The starting design is a 121-residue nanobody set against a bacterial NAD(P)-binding domain-containing protein, with its CDR3 loop lying along a target strand and reaching onto a neighbouring helix.

Target sequence: MKIAVVAANGKAGKLITNEAVKRDYDVTAIVRHKNQTEASQVLQKDLYDLTAQDLKNFDIVVDAFGVWDPADMGLHESSLMHLADCLSATNTQLFVVGGGW

Starting nanobody: QVQLVESGGGSVQAGGSLRLSCAASGVTDGIDSMGWFRQAPGKQREFVAAIRWSDGTPYYADSVKGRFTITRDNAKNTMYLQMDSLKPEDTAVYYCNALVRISPGLYQLYWGQGTQVTVSS

Backbone model:
Amino acid sequence: MKIAVVAANGKAGKLITNEAVKRDYDVTAIVRHKNQTEASQVLQKDLYDLTAQDLKNFDIVVDAFGVWDPADMGLHESSLMHLADCLSATNTQLFVVGGGW
Amino acid sequence: QVQLVESGGGSVQAGGSLRLSCAASGVTDGIDSMGWFRQAPGKQREFVAAIRWSDGTPYYADSVKGRFTITRDNAKNTMYLQMDSLKPEDTAVYYCNALVRISPGLYQLYWGQGTQVTVSS
Repeated sequence: MKIAVVAANGKAGKLITNEAVKRDYDVTAIVRHKNQTEASQVLQKDLYDLTAQDLKNFDIVVDAFGVWDPADMGLHESSLMHLADCLSATNTQLFVVGGGW
Repeated sequence: QVQLVESGGGSVQAGGSLRLSCAASGVTDGIDSMGWFRQAPGKQREFVAAIRWSDGTPYYADSVKGRFTITRDNAKNTMYLQMDSLKPEDTAVYYCNALVRISPGLYQLYWGQGTQVTVSS
């Protein structure tokens, strides 16, 4: 089982990533800058630059970005819409960490 | 378990109208948002419209603005897509999706199986 965590350097992202490493999951941290998580596999890319090709081999993608970016609250322009589009033709499960809108 | 069922697809002449429905069942905690995507033969799946569940705020792809209207019936966990002024390029399989709360602070994206829309010239 291959897991990608988007925005892994954020508060929620670090917690999820480090727990997945602790449980021996095959986890990749997707971060904009230098990896601050315990994951040994890293993809350094901005969320909006991710492509379907980048994500095609993961079984699970966890979006830890949407909770902490109120500028993306609109679904048309949000991080969620970008990820959903990237995954739309795949069997990859998308989980989203979120607080209220 | 969450299931999404699309209905309302069919064949129509260009300039005509169709109304799609997507009913969500098995939702125990709540829906964050629902949306429509479509896939034409030989093309990648593309965004069509979405609706924020809390307040009904709609979002549309540029190619459908002014022709399509997304709405929801919160009590029935059902979303609708009214498609007017249909064009042959709107021909596709239309898929609904929903971002559903599965535990505090965590959501999962579910997809329906799709419904065919065919617009002939």

In CDR3, Gly105 and Tyr107 form backbone hydrogen bonds with target Gly98 and Val96, while Ile102, Leu106 and Gln108 gather around target Phe95. The binder's Leu99 and Leu109 cover a hydrophobic surface spanning strand and helix. Its Phe37 meets target Met81, and its Asp32 meets target Trp101. Numbering is sequential along each chain, not by an antibody scheme.

All structures and outcomes here are computed predictions, not measurements. Each candidate is made from the baseline, the best design so far, and compared with it.

Q: Tyr59 in CDR2 grazes target Met73, and Leu109 rests on target Ala84 and Leu94. How does a candidate with Tyr59 to Asp and Leu109 to Ile fare against the baseline?

A: It is predicted to fare worse, and no reliable binding pose emerges. Isoleucine branches closer to the backbone and may fit poorly, though the new charge could also be responsible.

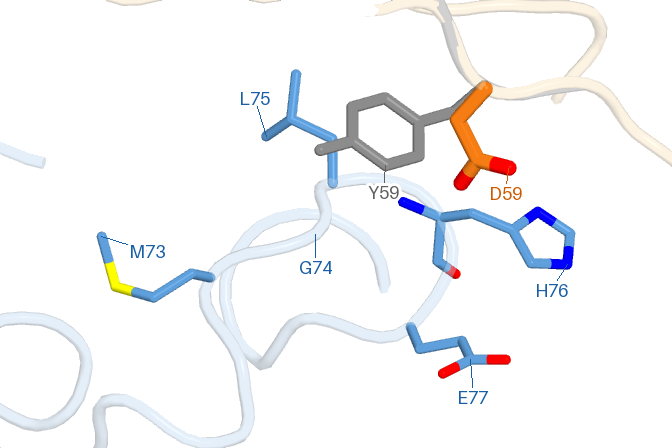
Tyr59 to Asp, overlaid on the baseline's pose near target Met73 and Glu77, with the old side chain gray, the new one orange and target residues blue. Each close-up shows one of several predicted models, with close polar atoms joined by dashes; the discussion ignores those that don't recur across predictions.

Q: Ile51 in CDR2 has no stable target contact, while Leu99 touches target Leu80 and Val96. How do Ile51 to Thr and Leu99 to Ile rate?

A: Harmful, by prediction. The candidate cannot be placed with confidence. Threonine may weaken the nanobody's own packing, or isoleucine may suit the hydrophobic patch less well.

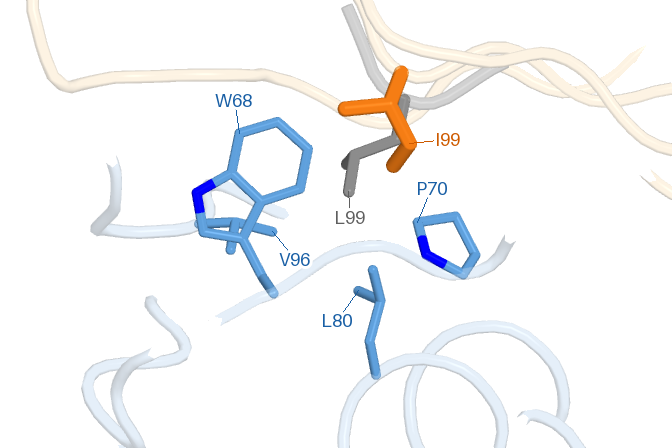
Leu99 to Ile, near target Leu80 and Val96.

Q: Asp32 in CDR1 lies against target Trp101, which Arg52 in CDR2 only brushes. Do Asp32 to Phe and Arg52 to Lys affect binding at all?

A: Yes, they are predicted to weaken it. An aromatic ring beside tryptophan might seem attractive, but the pose is uncertain, leaving no contacts to explain the result.

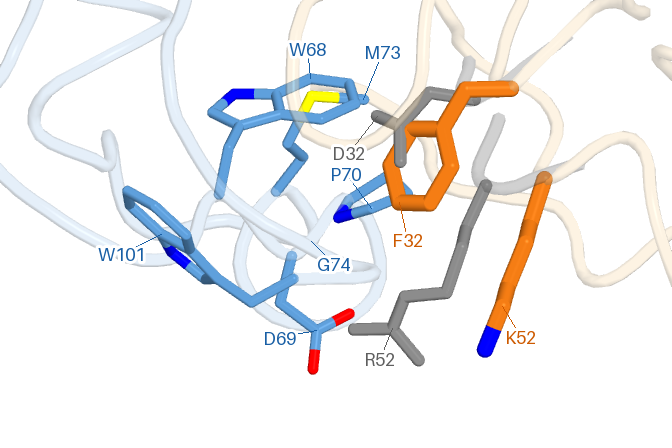
Asp32 to Phe and Arg52 to Lys, near target Trp68, Met73 and Trp101.

Q: Leu99 touches target Leu80 and Val96, Gly105 bonds to target Gly98, and Tyr107 bonds to target Val96 while leaning on Gly98. How does the combination of Leu99 to Phe, Gly105 to Glu and Tyr107 to Leu fare?

A: It fares better in the prediction and becomes the baseline. Phe99 keeps the old contacts and adds target Met81 and Leu94. Both backbone bonds survive, and Leu107 packs against target Val96. The pose shifts, taking Asp32 off target Trp101 and Leu106 off target Phe95. Fuller coverage of the hydrophobic surface is a plausible reason, although no single replacement can take the credit.

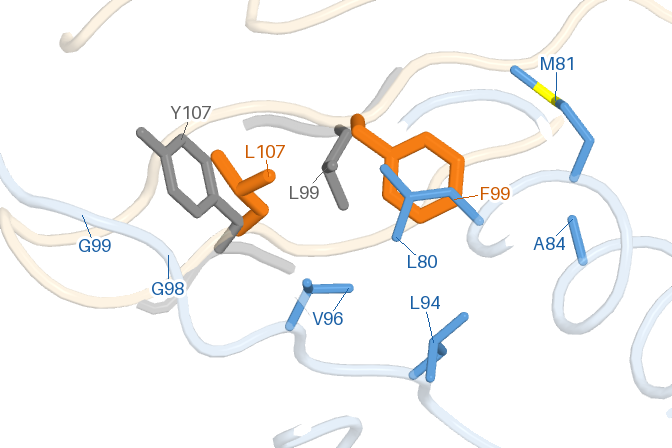
Tyr107 to Leu and Leu99 to Phe, with target Leu80, Met81, Leu94 and Val96.

Q: Thr57 in CDR2 makes no lasting contact, and Leu106 now sits on target Val97. How do Thr57 to Ile and Leu106 to Arg rate?

A: They are predicted to be very harmful, with no dependable pose. Placing a charge against the hydrophobic strand is the likelier cause, but position 57 may contribute.

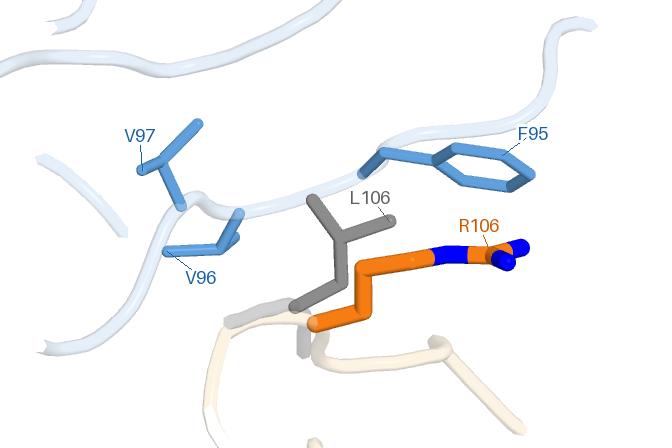
Leu106 to Arg, beside target Phe95, Val96 and Val97.

Q: Arg52 now forms a salt bridge with target Glu77. Leu107 and Leu109 pack against and hydrogen-bond to target Val96 and Leu94, respectively. Do Arg52 to Asp, Leu107 to Ala and Leu109 to Ile change binding?

A: Yes, predicted binding weakens greatly, and the nanobody finds no convincing position. Aspartate may repel target Glu77, while alanine and isoleucine may loosen the fit along the strand.

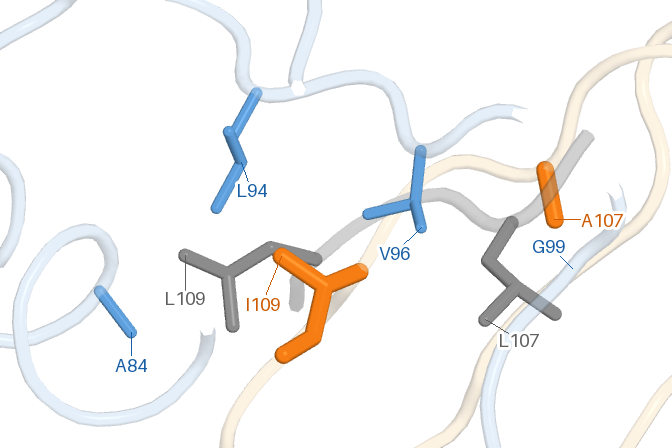
Leu107 to Ala and Leu109 to Ile, with target Ala84, Leu94 and Val96.

Q: Arg101 in CDR3 only skims target Gly98. How does Arg101 to Asp compare with the baseline?

A: It is predicted to fare worse. Asp101 holds no stable contact with the target. Arginine's reach or positive charge apparently matters even where its contact looks marginal.

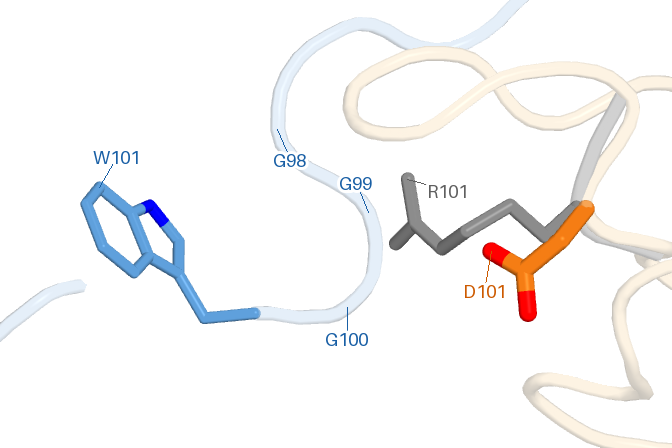
Arg101 to Asp, near the target loop from Gly98 to Trp101.

Q: Ser33 in CDR1 has no consistent partner, while Arg52 pairs with target Glu77. How would you rate Ser33 to Ala with Arg52 to Ser?

A: Harmful, as modelled. Ala33 touches target Trp68 and Pro70, and Ser52 also meets that proline, but the salt bridge is gone. The new contacts probably fail to repay its loss.

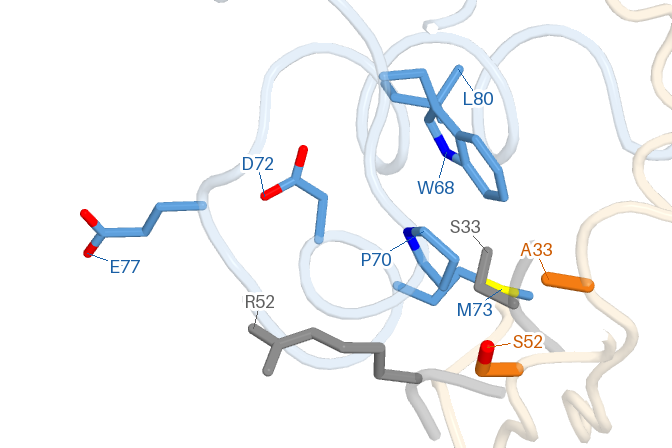
Ser33 to Ala and Arg52 to Ser, with target Trp68, Pro70 and Glu77.

Q: Ser103 in CDR3 has no regular contact with the target. Does Ser103 to Gly do anything to binding?

A: Yes, it is expected to weaken it. Gly103 also lacks a partner, and Leu106 loses its contact with target Val97. Glycine's flexibility may unsettle the loop that positions the contacting residues.

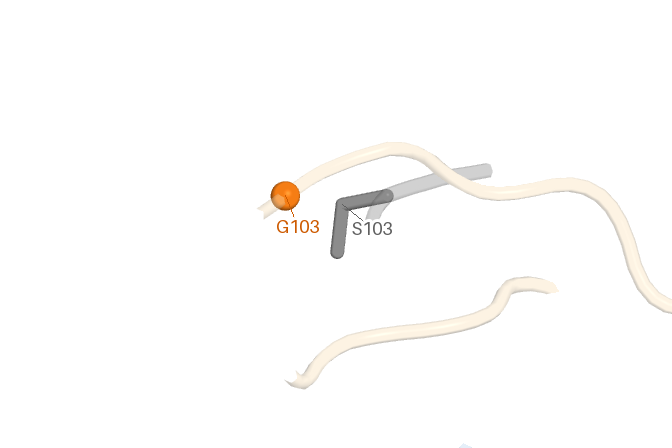
Ser103 to Gly, with no target residue close enough to draw.

Q: Neither Ser33 nor Ser103 steadily engages the target. How does a candidate with Ser33 to Ile and Ser103 to Ala fare?

A: It is predicted to fare better, and both replacements enter the baseline. Ile33 lies against target Glu77 and Met81, while Ala103 gains no partner. Elsewhere, binder Ala50, Phe99 and Leu106 pick up target Met81, Ala84 and Phe95, respectively. Isoleucine plausibly fills space beside the helix, though alanine could help by shaping CDR3.

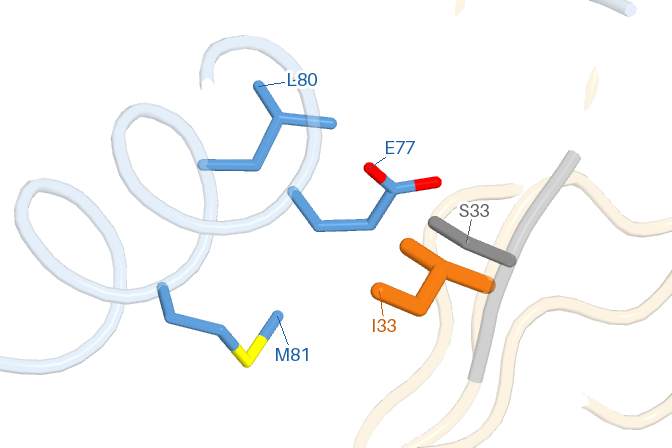
Ser33 to Ile, beside target Glu77, Leu80 and Met81.

Q: Asp32 now hydrogen-bonds to target His76, Ser54 in CDR2 lacks a stable contact, and Phe99 nestles among target Leu80, Met81, Ala84, Leu94 and Val96. How do Asp32 to Tyr, Ser54 to Leu and Phe99 to Arg rate?

A: Very harmful, by prediction, and no trustworthy pose remains. Burying arginine among nonpolar side chains is probably costly, and tyrosine may also forfeit the hydrogen bond.

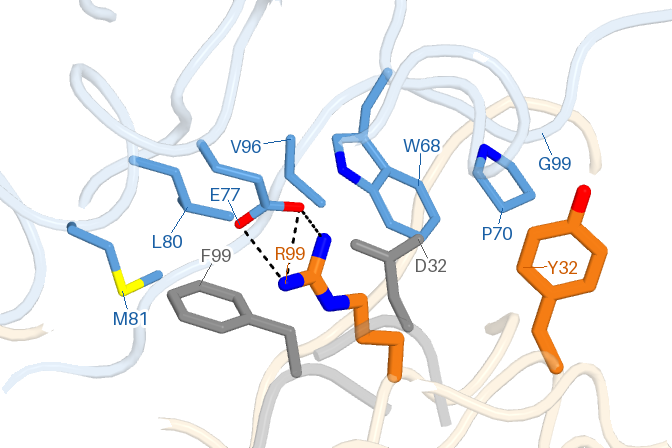
Phe99 to Arg and Asp32 to Tyr, with target Trp68, Leu80, Met81 and Val96.

Q: Leu107 holds target Val96 through both packing and a backbone hydrogen bond. Does Leu107 to Tyr, restoring the starting residue, alter binding?

A: Yes, it weakens computed binding. Tyr107 keeps the backbone bond but packs against target Trp68 instead of Val96, and Phe99 loses target Ala84. This single replacement shows that leucine is preferred in this baseline, probably because it fits more snugly against the strand.

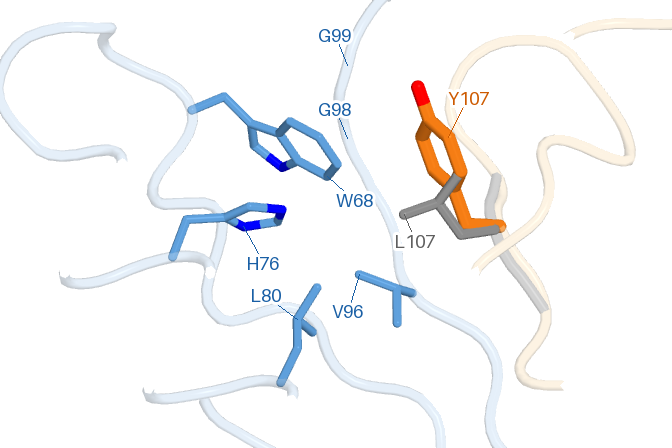
Leu107 to Tyr, with target Trp68, Leu80 and Val96.

Q: Leu106 spans target Phe95 and Val97. How does Leu106 to Pro fare against the baseline?

A: It is predicted to fare far worse, with no well-defined placement. Proline offers less hydrophobic reach and constrains the backbone, which may disrupt the strand pairing on either side.

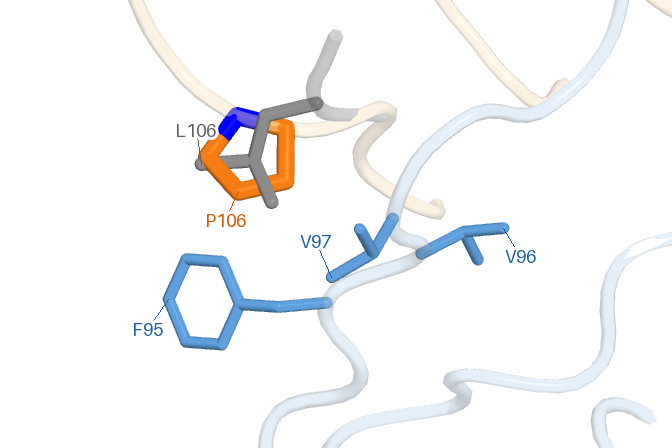
Leu106 to Pro, beside target Phe95, Val96 and Val97.

Q: Asp32 bonds to target His76, and Arg101 brushes target Trp68 and Gly98 through Gly100. Leu109 covers target Ala84 and Leu94, bonding to the latter's backbone. How do Asp32 to Pro, Arg101 to Ser and Leu109 to Phe rate?

A: They are modelled as very harmful. The pose is too uncertain to show why, but each replacement disturbs a different part of the interface, so the costs may add up.

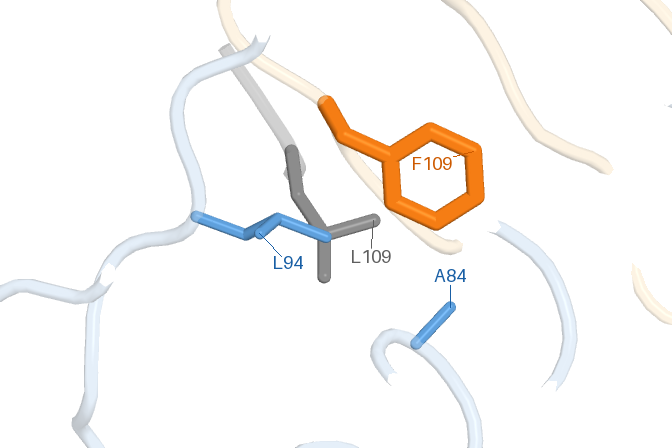
Leu109 to Phe, near target Ala84 and Leu94.

Q: Ala50 in CDR2 touches target Met81. Does Ala50 to His make any difference to binding?

A: Yes, it greatly strengthens predicted binding and joins the baseline. His50 reaches target Glu77 as well as Met81, although binder Phe47 loses Met81 and binder Tyr59 loses Glu77. A polar ring probably suits this stretch of helix, where an acidic side chain adjoins a hydrophobic one.

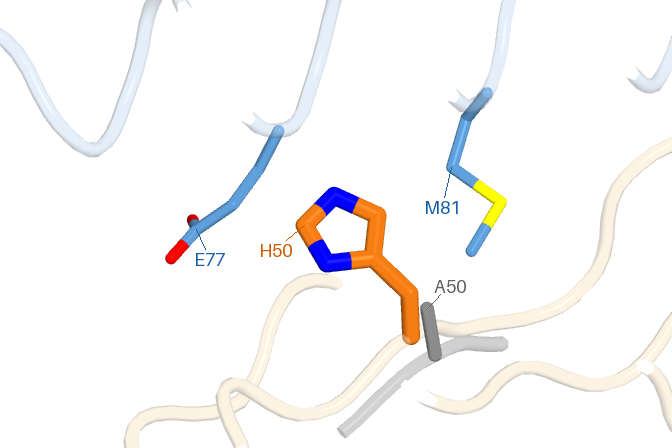
Ala50 to His, beside target Glu77 and Met81.

Q: Asp32 bonds to target His76, Ile102 rests on target Phe95, and Leu109 retains its hold on target Ala84 and Leu94. How does a candidate with Asp32 to Thr, Ile102 to Leu and Leu109 to Phe fare?

A: It fares far worse in the prediction. Thr32 trades the hydrogen bond for contact with target Trp101, and Leu102 leaves target Phe95. Phe109 keeps both packing partners but loses the backbone bond to target Leu94. Ile33 also loses target Met81, while Arg45 and Arg101 lose hydrogen bonds to the backbones of target Ser88 and Gly98. Such scattered losses suggest that the whole nanobody sits less well, perhaps partly because of the bulkier ring.

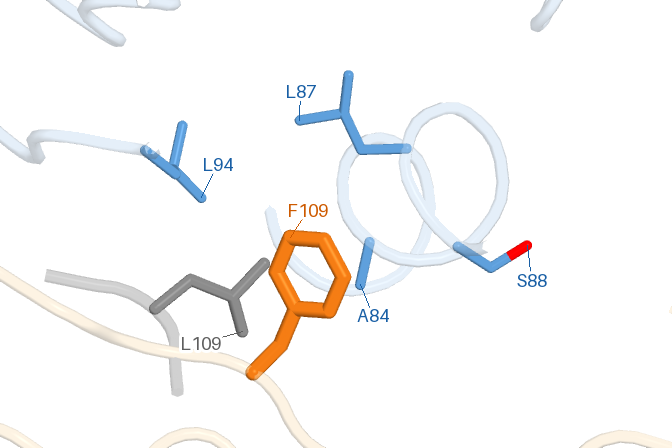
Leu109 to Phe, with target Ala84, Leu87, Ser88 and Leu94.

The best design overall carries Ser33 to Ile, Ala50 to His, Leu99 to Phe, Ser103 to Ala, Gly105 to Glu and Tyr107 to Leu. It is predicted to bind far better than the start, with a confidently modelled interface.

Final nanobody: QVQLVESGGGSVQAGGSLRLSCAASGVTDGIDIMGWFRQAPGKQREFVAHIRWSDGTPYYADSVKGRFTITRDNAKNTMYLQMDSLKPEDTAVYYCNAFVRIAPELLQLYWGQGTQVTVSS

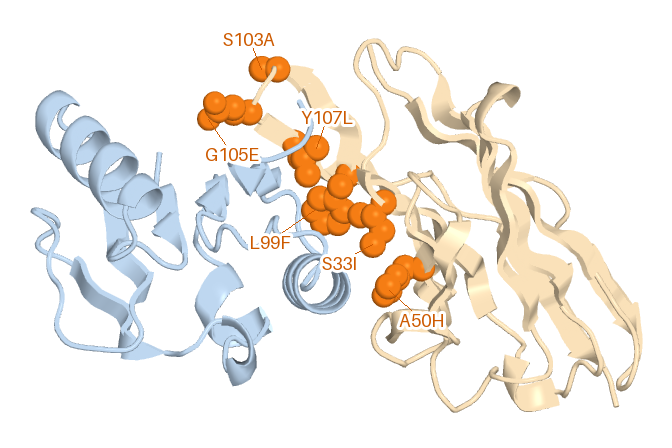
The final complex, with the target pale blue, the binder pale orange and the side chains that differ from the start as orange spheres.

Against this target, the predictions favour a CDR3 that pairs with the strand and the loop after it, using the backbone at binder positions 105, 107 and 109 to bond with target Gly98, Val96 and Leu94. Hydrophobic side chains support that pairing: phenylalanine at 99 between helix and strand, isoleucine at 102 and leucine at 106 on target Phe95, and leucines at 107 and 109. Along the helix, they favour binder Ile33 and especially His50 over target Glu77 and Met81. The binder's Arg52 supplies a salt bridge to target Glu77, and its Asp32 a hydrogen bond to target His76. Framework residues Phe37, Arg45 and Trp111 extend the contact along the helix.

The clearest things to avoid, each predicted to hurt on its own, are proline at binder position 106, glycine at 103, aspartate at 101 and tyrosine at 107. Arginine at 99 or 106, isoleucine or phenylalanine at 109, and the loss of Asp32 or Arg52 also look unfavourable, though that evidence comes only from combined replacements.